Side-chain changes in a minibinder directed at a Nocardioides DUF3263 protein

The target is a DUF3263 domain-containing protein from unclassified Nocardioides, possibly a single domain of it: MDTQLAPGISDEQRAMLELEGTRFKFAGRKDTVIREMFGLSPAQFAQKINWLLDQPDALRWDPVLVNRLRRLRDARAAGRRGSTWPGRR

The starting binder has the sequence: SALFPPGRIVSMFEWLQLLKVVALGLIRQAVRQGNRRAARKHRRLYARLVREAAEQRERDAAEARRQ

Here is the predicted structure of the unmutated complex.
Amino acid sequence: MDTQLAPGISDEQRAMLELEGTRFKFAGRKDTVIREMFGLSPAQFAQKINWLLDQPDALRWDPVLVNRLRRLRDARAAGRRGSTWPGRR
Amino acid sequence: SALFPPGRIVSMFEWLQLLKVVALGLIRQAVRQGNRRAARKHRRLYARLVREAAEQRERDAAEARRQ
């Protein structure tokens, strides 16, 4: 039997989740790091995170982190339905 | 994940330490994949993060002395 207990997420995917789960107040520095480490724009990174959060393998890897990030995603979606960005008010 | 407690806002130094750990993971993946170009890139990134973290530690120490 191979050593793969189930298809796991890669070290790169784990790195993405760890980075997203860290609260750091200088958002511009985070975007720079994302491009440098993963070669992704902020929008591309967000798309990858959204996909990863729905993967059973990610939940198995770190259920506390993944459940927290899922809750944050759900809260952002709820706010977006009724939200306006600061420049419109 | 065991890097930091969930939800806590990290300091600049803690952020740089996290980035070092992330870069090490990317190096490991690149080596496992035989991707020498990616490994070199991530090793350079790691080296820069080590320097930046040391510089930040010095700034934090200087700030603490002024307070």
């Amino acid at each position: 039997m191979d050593t793969q207990l189930a298809p796991g997420i890669s070290d790169e995917q784990r790195a993405m989740l760890e980075l997203e789960g860290t609260r750091f107040k200088f958002a511009g520095r985070k975007d720079t790091v994302i491009r440098e480490m993963f070669g992704l724009s902020p929008a591309q990174f967000a798309q990858k995170i959204n996909w990863l959060l729905d993967q059973p393998d990610a939940l198995r890897w770190d259920p506390v982190l993944v459940n927290r990030l899922r809750r944050l995603r759900d809260a952002r979606a709820a706010g977006r339905r009724g939200s306006t960005w600061p420049g419109r008010r | 994940s065991a890097l930091f407690p969930p939800g806590r806002i990290v300091s600049m130094f803690e952020w740089l330490q996290l980035l070092k750990v992330v870069a090490l993971g990317l190096i490991r993946q690149a080596v496992r994949q035989g991707n020498r170009r990616a490994a070199r890139k991530h090793r350079r990134l790691y080296a820069r993060l080590v320097r930046e973290a040391a510089e930040q530690r010095e700034r934090d120490a200087a700030e603490a002395r002024r307070q």

All structures and changes in binding described here are computational predictions, not measurements.

The first mutant changes binder leucine 19 to alanine and alanine 23 to threonine, both in the first helix, and ranks better. Ala19 gives up most of the leucine's packing against target Val33 and Met37, while Thr23, like the alanine before it, only grazes Met37. Elsewhere, binder Trp15 reaches target Val33 and trades packing on Thr22 for a hydrogen bond, and binder Phe4 settles against Thr22. These adjustments may account for the gain, which cannot be assigned to either change. The mutant becomes the parent for subsequent changes.

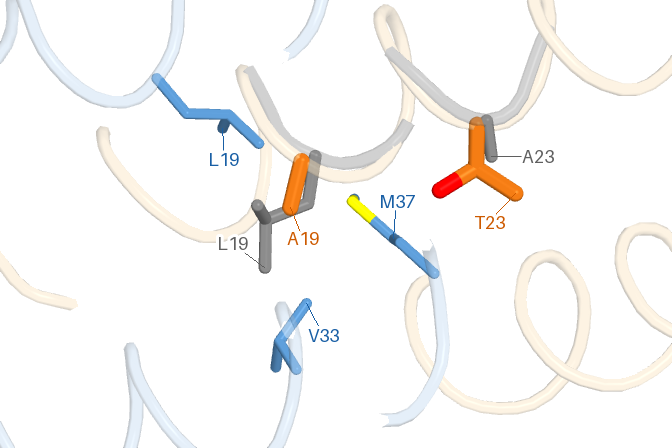
Leucine 19 to alanine and alanine 23 to threonine near target Leu19, Val33 and Met37, with old side chains gray, new ones orange and target residues blue. Each close-up shows one of several predicted models, with close polar atoms joined by dashes; the text goes by what most predictions agree on, which may be fewer bonds.

With threonine 23 to lysine and, in the second helix, leucine 45 to valine, the modelled interface deteriorates sharply. Lys23 packs on target Met37 and hydrogen-bonds to its backbone, but the shorter Val45 loses Met37 and retains only Glu36. The binder shifts, and its N-terminal loop loses contacts with target Thr22, Arg23 and Arg68, which apparently outweighs the gains.

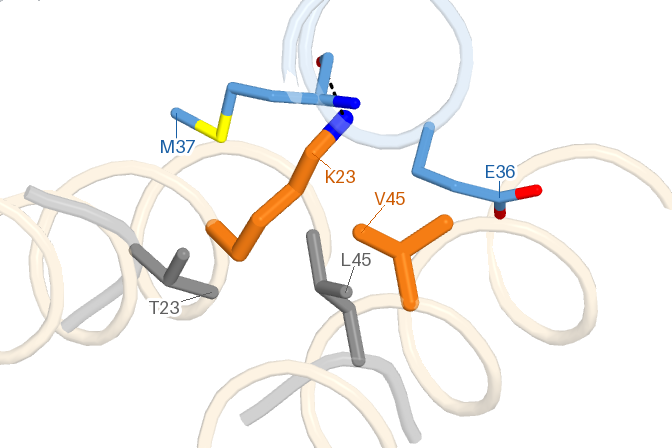
Leucine 45 to valine and threonine 23 to lysine beside target Glu36 and Met37.

Changing tryptophan 15 to methionine and valine 22 to phenylalanine ranks far worse, leaving no reliable placement of the binder. In the parent, these first-helix residues cover target Leu19, Phe24, Lys30 and Val33, and Ala15, Leu19 and Met37, respectively. Methionine lacks the broad ring and phenylalanine may be too bulky, so either could be responsible.

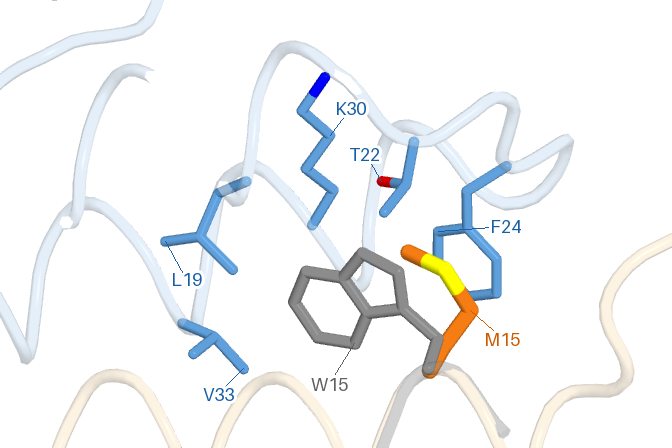
Tryptophan 15 to methionine, overlaid on the parent's pose, with target Leu19, Thr22, Phe24, Lys30 and Val33.

Valine 22 to leucine, made alone, improves the modelled interface. The longer side chain keeps target Ala15 and Leu19 and exchanges Met37 for Glu18. Leucine probably fills this largely nonpolar site better, and it also favors a helix more than valine does. This mutant is the new parent.

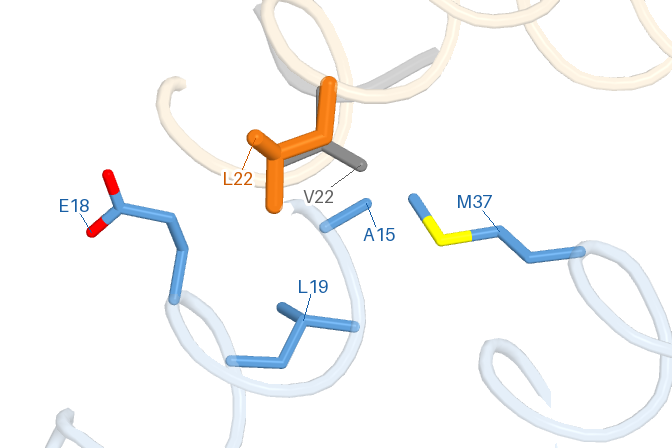
Valine 22 to leucine among target Ala15, Glu18, Leu19 and Met37.

A mutant with leucine 18 to arginine, also in the first helix, ranks far worse. The arginine keeps target Thr22 and forms a salt bridge with Glu18, but loses Leu19, and binder Gln29 loses its hydrogen bond to the backbone of target Asp11. The ion pair seems poor compensation for placing a charge beside the hydrophobic center of the interface.

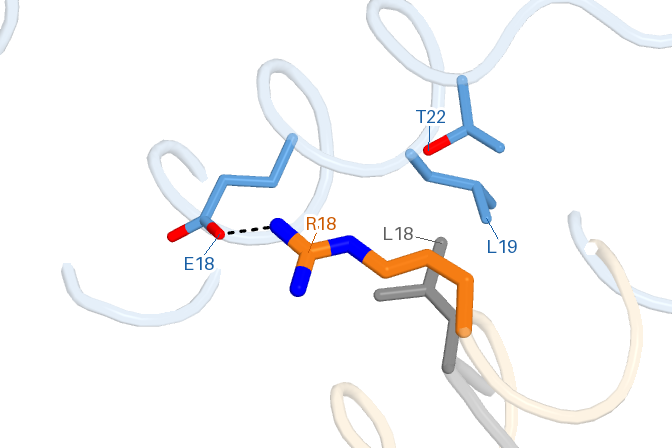
Leucine 18 to arginine with target Glu18, Leu19 and Thr22.

Arginine 48 to histidine, in the second helix, leaves the ranking essentially unchanged. The arginine only brushes target Glu36 in this parent, and histidine makes no persistent contact, so there is little to lose. The parent is retained.

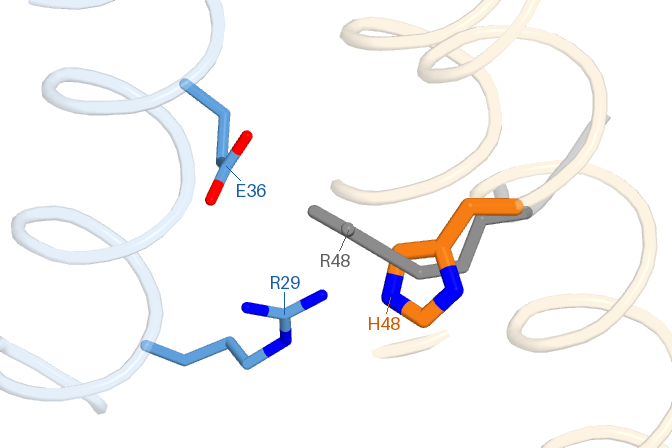
Arginine 48 to histidine near target Arg29 and Glu36.

The pairing of threonine 23 to valine with leucine 49 to tyrosine also ranks level with the parent. Val23 packs on target Met37, and Tyr49, on the second helix, turns a marginal contact with Val33 into packing and hydrogen-bonds to Glu36. Binder Leu18 loses target Leu19, but the contacts do not clearly explain why these additions bring no benefit. Neither change is kept.

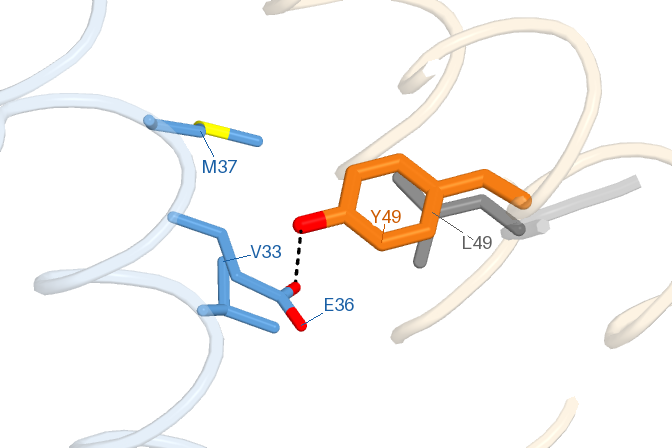
Leucine 49 to tyrosine with target Val33, Glu36 and Met37.

Alanine 2 to leucine, together with the reversion of alanine 19 to leucine, ranks better. Leu2, in the N-terminal loop, packs on target Glu18, and binder Leu19 regains Val33 and Met37. Binder Leu26 picks up target Phe38, although Trp15 loses Val33 and Leu45 loses Met37. Added hydrophobic coverage is a plausible cause, and the result cautions against crediting alanine 19 for the earlier gain. Both changes pass into the parent.

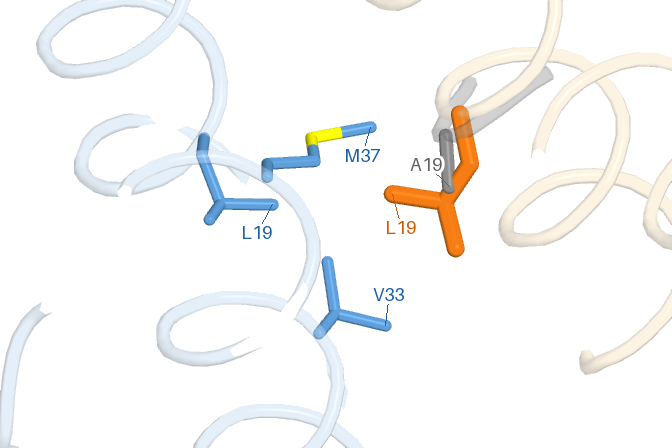
Alanine 19 to leucine against target Leu19, Val33 and Met37.

When tryptophan 15 to phenylalanine accompanies threonine 23 to alanine, the modelled interface holds steady, and the parent stays. The smaller ring keeps target Leu19 and Phe24 while releasing Thr22 and Lys30, and position 23 still only grazes Met37. Binder Glu52 gains a salt bridge with target Arg29, which may offset some loss. An aromatic ring on Leu19 and Phe24 appears sufficient in this setting.

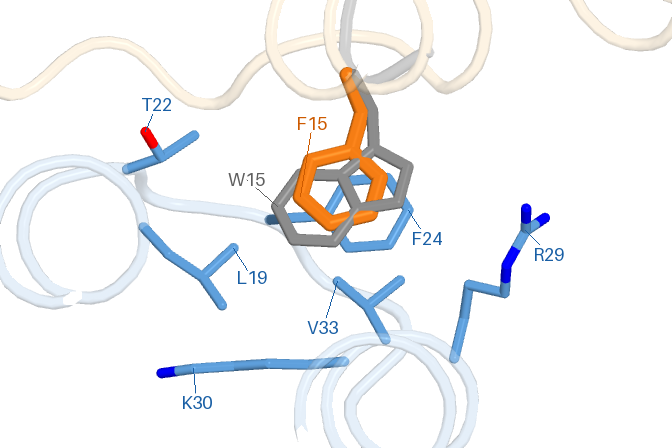
Tryptophan 15 to phenylalanine with target Leu19, Thr22, Phe24, Arg29, Lys30 and Val33.

Serine 11 to asparagine with alanine 62 to arginine makes no appreciable difference and is not adopted. Loop position 11 merely skims target Phe24 with either side chain, and position 62, in the second helix, has no lasting contact before or after.

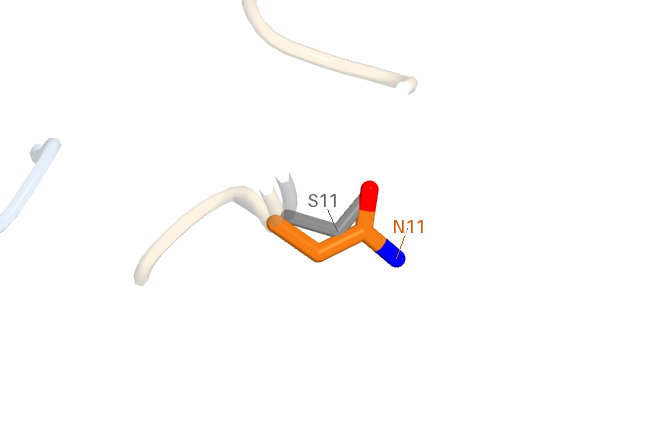
Serine 11 to asparagine, with no target residue near enough to be drawn.

The mutant combining serine 1 to histidine and glutamine 29 to lysine ranks far worse and has no dependable pose. Ser1 has only a glancing contact with target Glu18, whereas Gln29, in the first helix, hydrogen-bonds to the backbone of Asp11 and Glu12. Losing the amide is the likelier cause, since lysine suits the nearby acids in charge but cannot accept a hydrogen bond through its side chain.

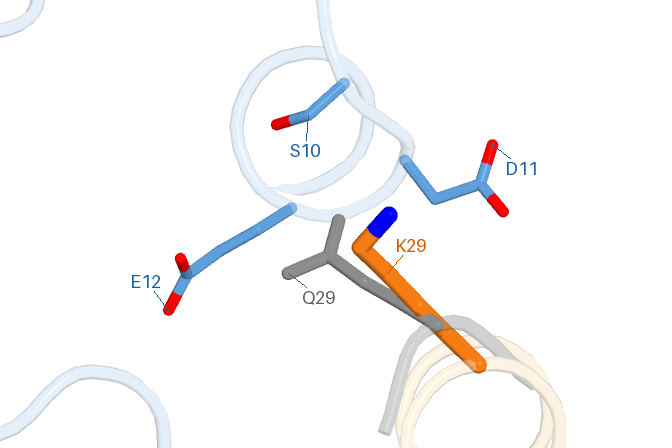
Glutamine 29 to lysine beside target Ser10, Asp11 and Glu12.

Leucine 2 to alanine plus leucine 26 to glutamine causes a severe deterioration, with no credible complex predicted. The parent's Leu2 lies on target Glu18, and its Leu26, in the first helix, on Glu12, Met37 and Phe38. A polar amide is probably ill suited to the methionine and phenylalanine, though the pair does not isolate this effect.

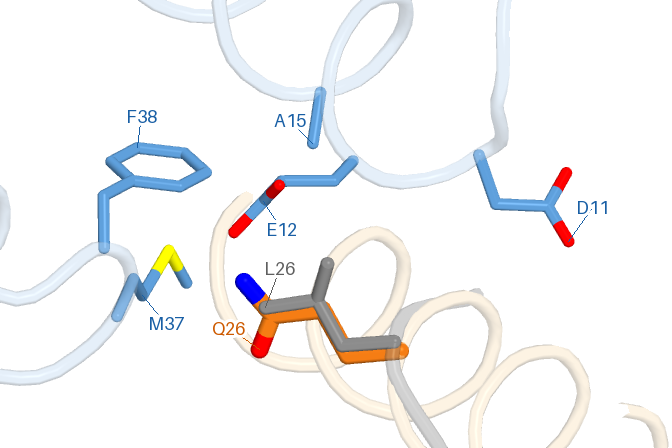
Leucine 26 to glutamine, overlaid on the parent's pose, with target Asp11, Glu12, Ala15, Met37 and Phe38.

Leucine 22 to glutamate with glutamine 29 to arginine likewise ranks far worse, and the pose becomes uncertain. Glutamate would put a negative charge against target Ala15 and Leu19 and next to the like-charged Glu18. Arginine removes the amide that binds the backbone of Asp11 and Glu12. Either change could suffice.

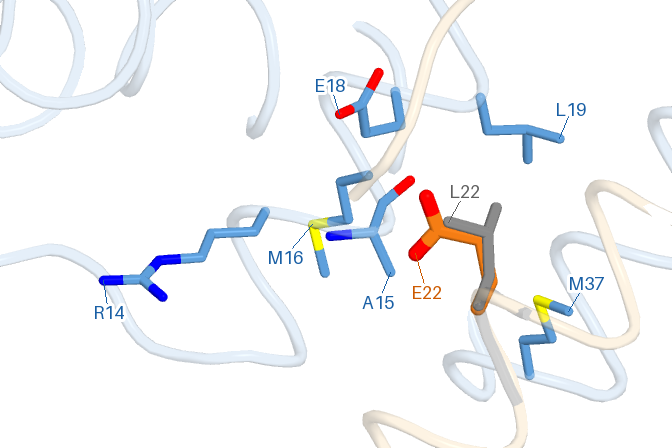
Leucine 22 to glutamate, overlaid on the parent's pose, with target Arg14, Ala15, Met16, Glu18, Leu19 and Met37.

With the single change of arginine 8 to aspartate, the modelled interface deteriorates so much that the binder cannot be placed reliably. This loop arginine has only slight contact with target Arg23, so its contacts do not explain the result. An effect on the loop's conformation is possible.

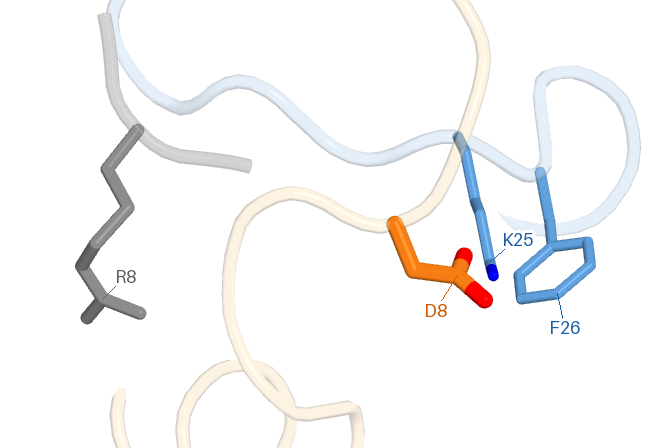
Arginine 8 to aspartate, overlaid on the parent's pose, near target Lys25 and Phe26.

Tryptophan 15 to serine ranks far worse, again without a trustworthy pose. A small hydroxyl side chain cannot cover the surface formed by target Leu19, Thr22, Phe24 and Lys30. Set against the tolerated phenylalanine, this suggests that the position needs a large, preferably aromatic, group.

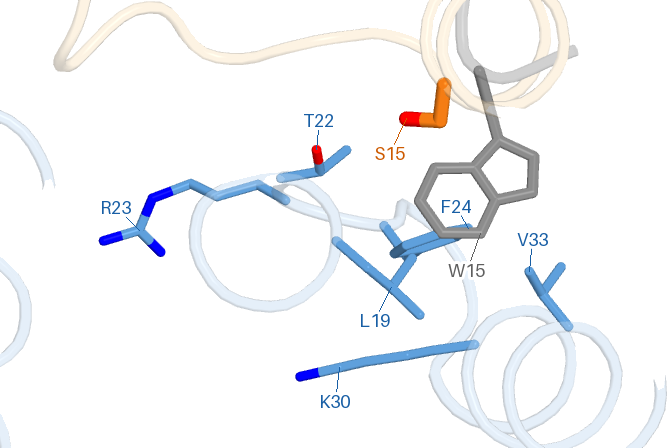
Tryptophan 15 to serine with target Leu19, Thr22, Arg23, Phe24, Lys30 and Val33.

Under isoleucine 9 to glutamate and methionine 12 to alanine, the ranking falls steeply. Glu9, in the loop, retains target Arg23 and adds Lys25 but forms a salt bridge with neither. Ala12, in the first helix, loses the methionine's packing on target Phe26 and Arg29 and scarcely reaches Phe24. Uncovering these aromatic rings is the more evident cost, although Glu9 may contribute.

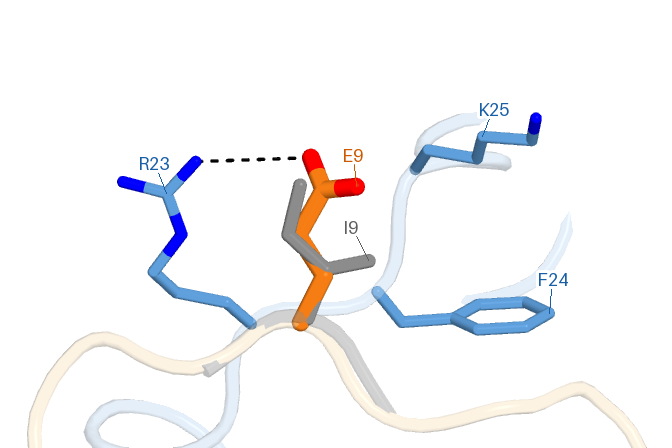
Isoleucine 9 to glutamate beside target Arg23, Phe24 and Lys25.

Glycine 25 to alanine and glutamate 52 to aspartate together rank about the same as the parent, which is retained. Position 25, in the first helix, stays at the fringe of target Asp11, and shortening the acid on the second helix removes only a marginal contact with Arg29.

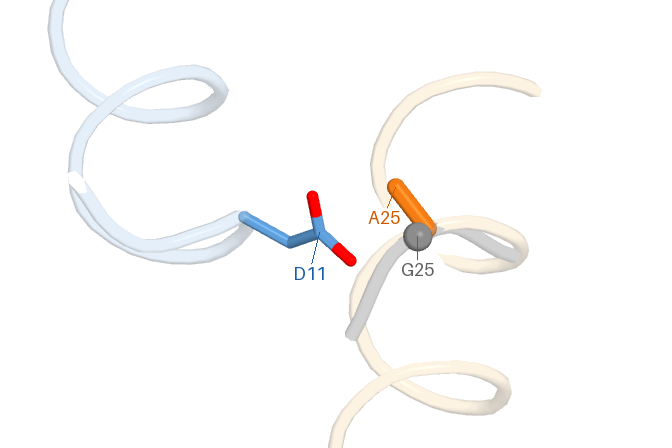
Glycine 25 to alanine near target Asp11.

Leucine 2 to alanine with histidine 42 to phenylalanine is also neutral in the ranking. Ala2 loses target Glu18, which binder Ser1 now hydrogen-bonds, and Phe42, on the second helix, packs on Met37 as the histidine did. Leu2 thus seems dispensable here, which points to Gln26 as the main liability in the earlier pairing.

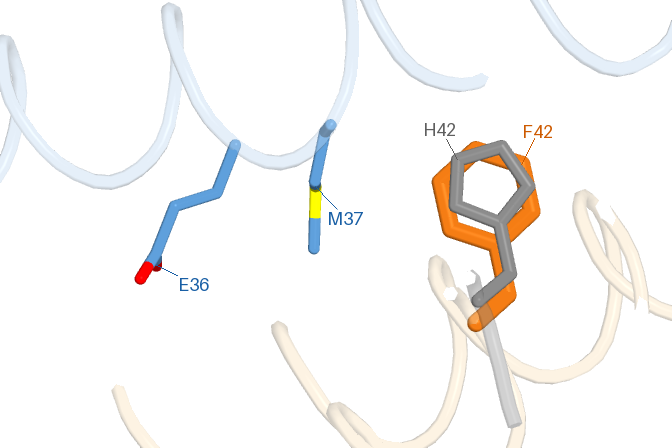
Histidine 42 to phenylalanine with target Glu36 and Met37.

The best design is therefore the standing parent, which differs from the start by alanine 2 to leucine, valine 22 to leucine and alanine 23 to threonine. It ranks far better than the starting binder, and its interface is predicted with confidence.

Its sequence is: SLLFPPGRIVSMFEWLQLLKVLTLGLIRQAVRQGNRRAARKHRRLYARLVREAAEQRERDAAEARRQ

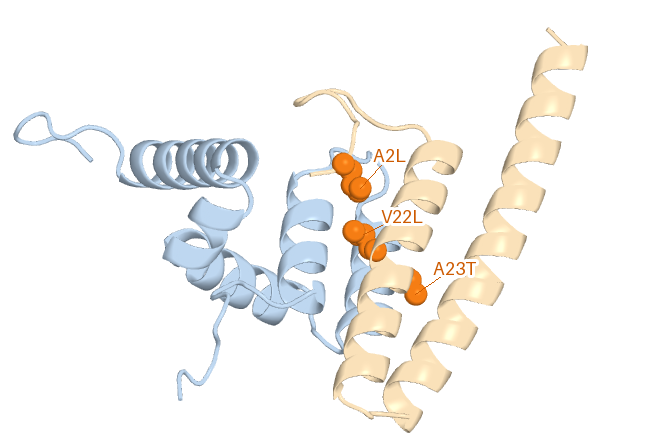
The final complex, with the target pale blue, the binder pale orange and side chains that differ from the start as orange spheres.

For this target, the predictions favor a hydrophobic face on the binder's first helix. They favor methionine at 12 over target Phe24 and Phe26, an aromatic ring at 15 over Leu19 and Phe24, and leucines at 18 against Thr22, at 22 against Ala15 and Leu19, and at 26 against Met37 and Phe38. Only positions 15, 18 and 22 are tested singly, and the preference for leucine at 19 is less certain. Polar contacts flank this face: binder Gln29 bonds to the backbone of target Asp11 and Glu12, binder Arg28 and Arg32 pair with Asp11, and the loop, through Gly7 and Val10, hydrogen-bonds to Arg23.

The predictions disfavor charges at 18 or 22, small side chains at 12 or 15, a polar residue at 26, aspartate at 8, and the pairing of lysine 23 with valine 45. Both mutants with a basic residue at 29 also fare badly, though each carries another change. Peripheral positions such as 11, 25, 48, 52 and 62 tolerate the changes tried, and a new salt bridge or hydrogen bond is not in itself enough to improve predicted binding.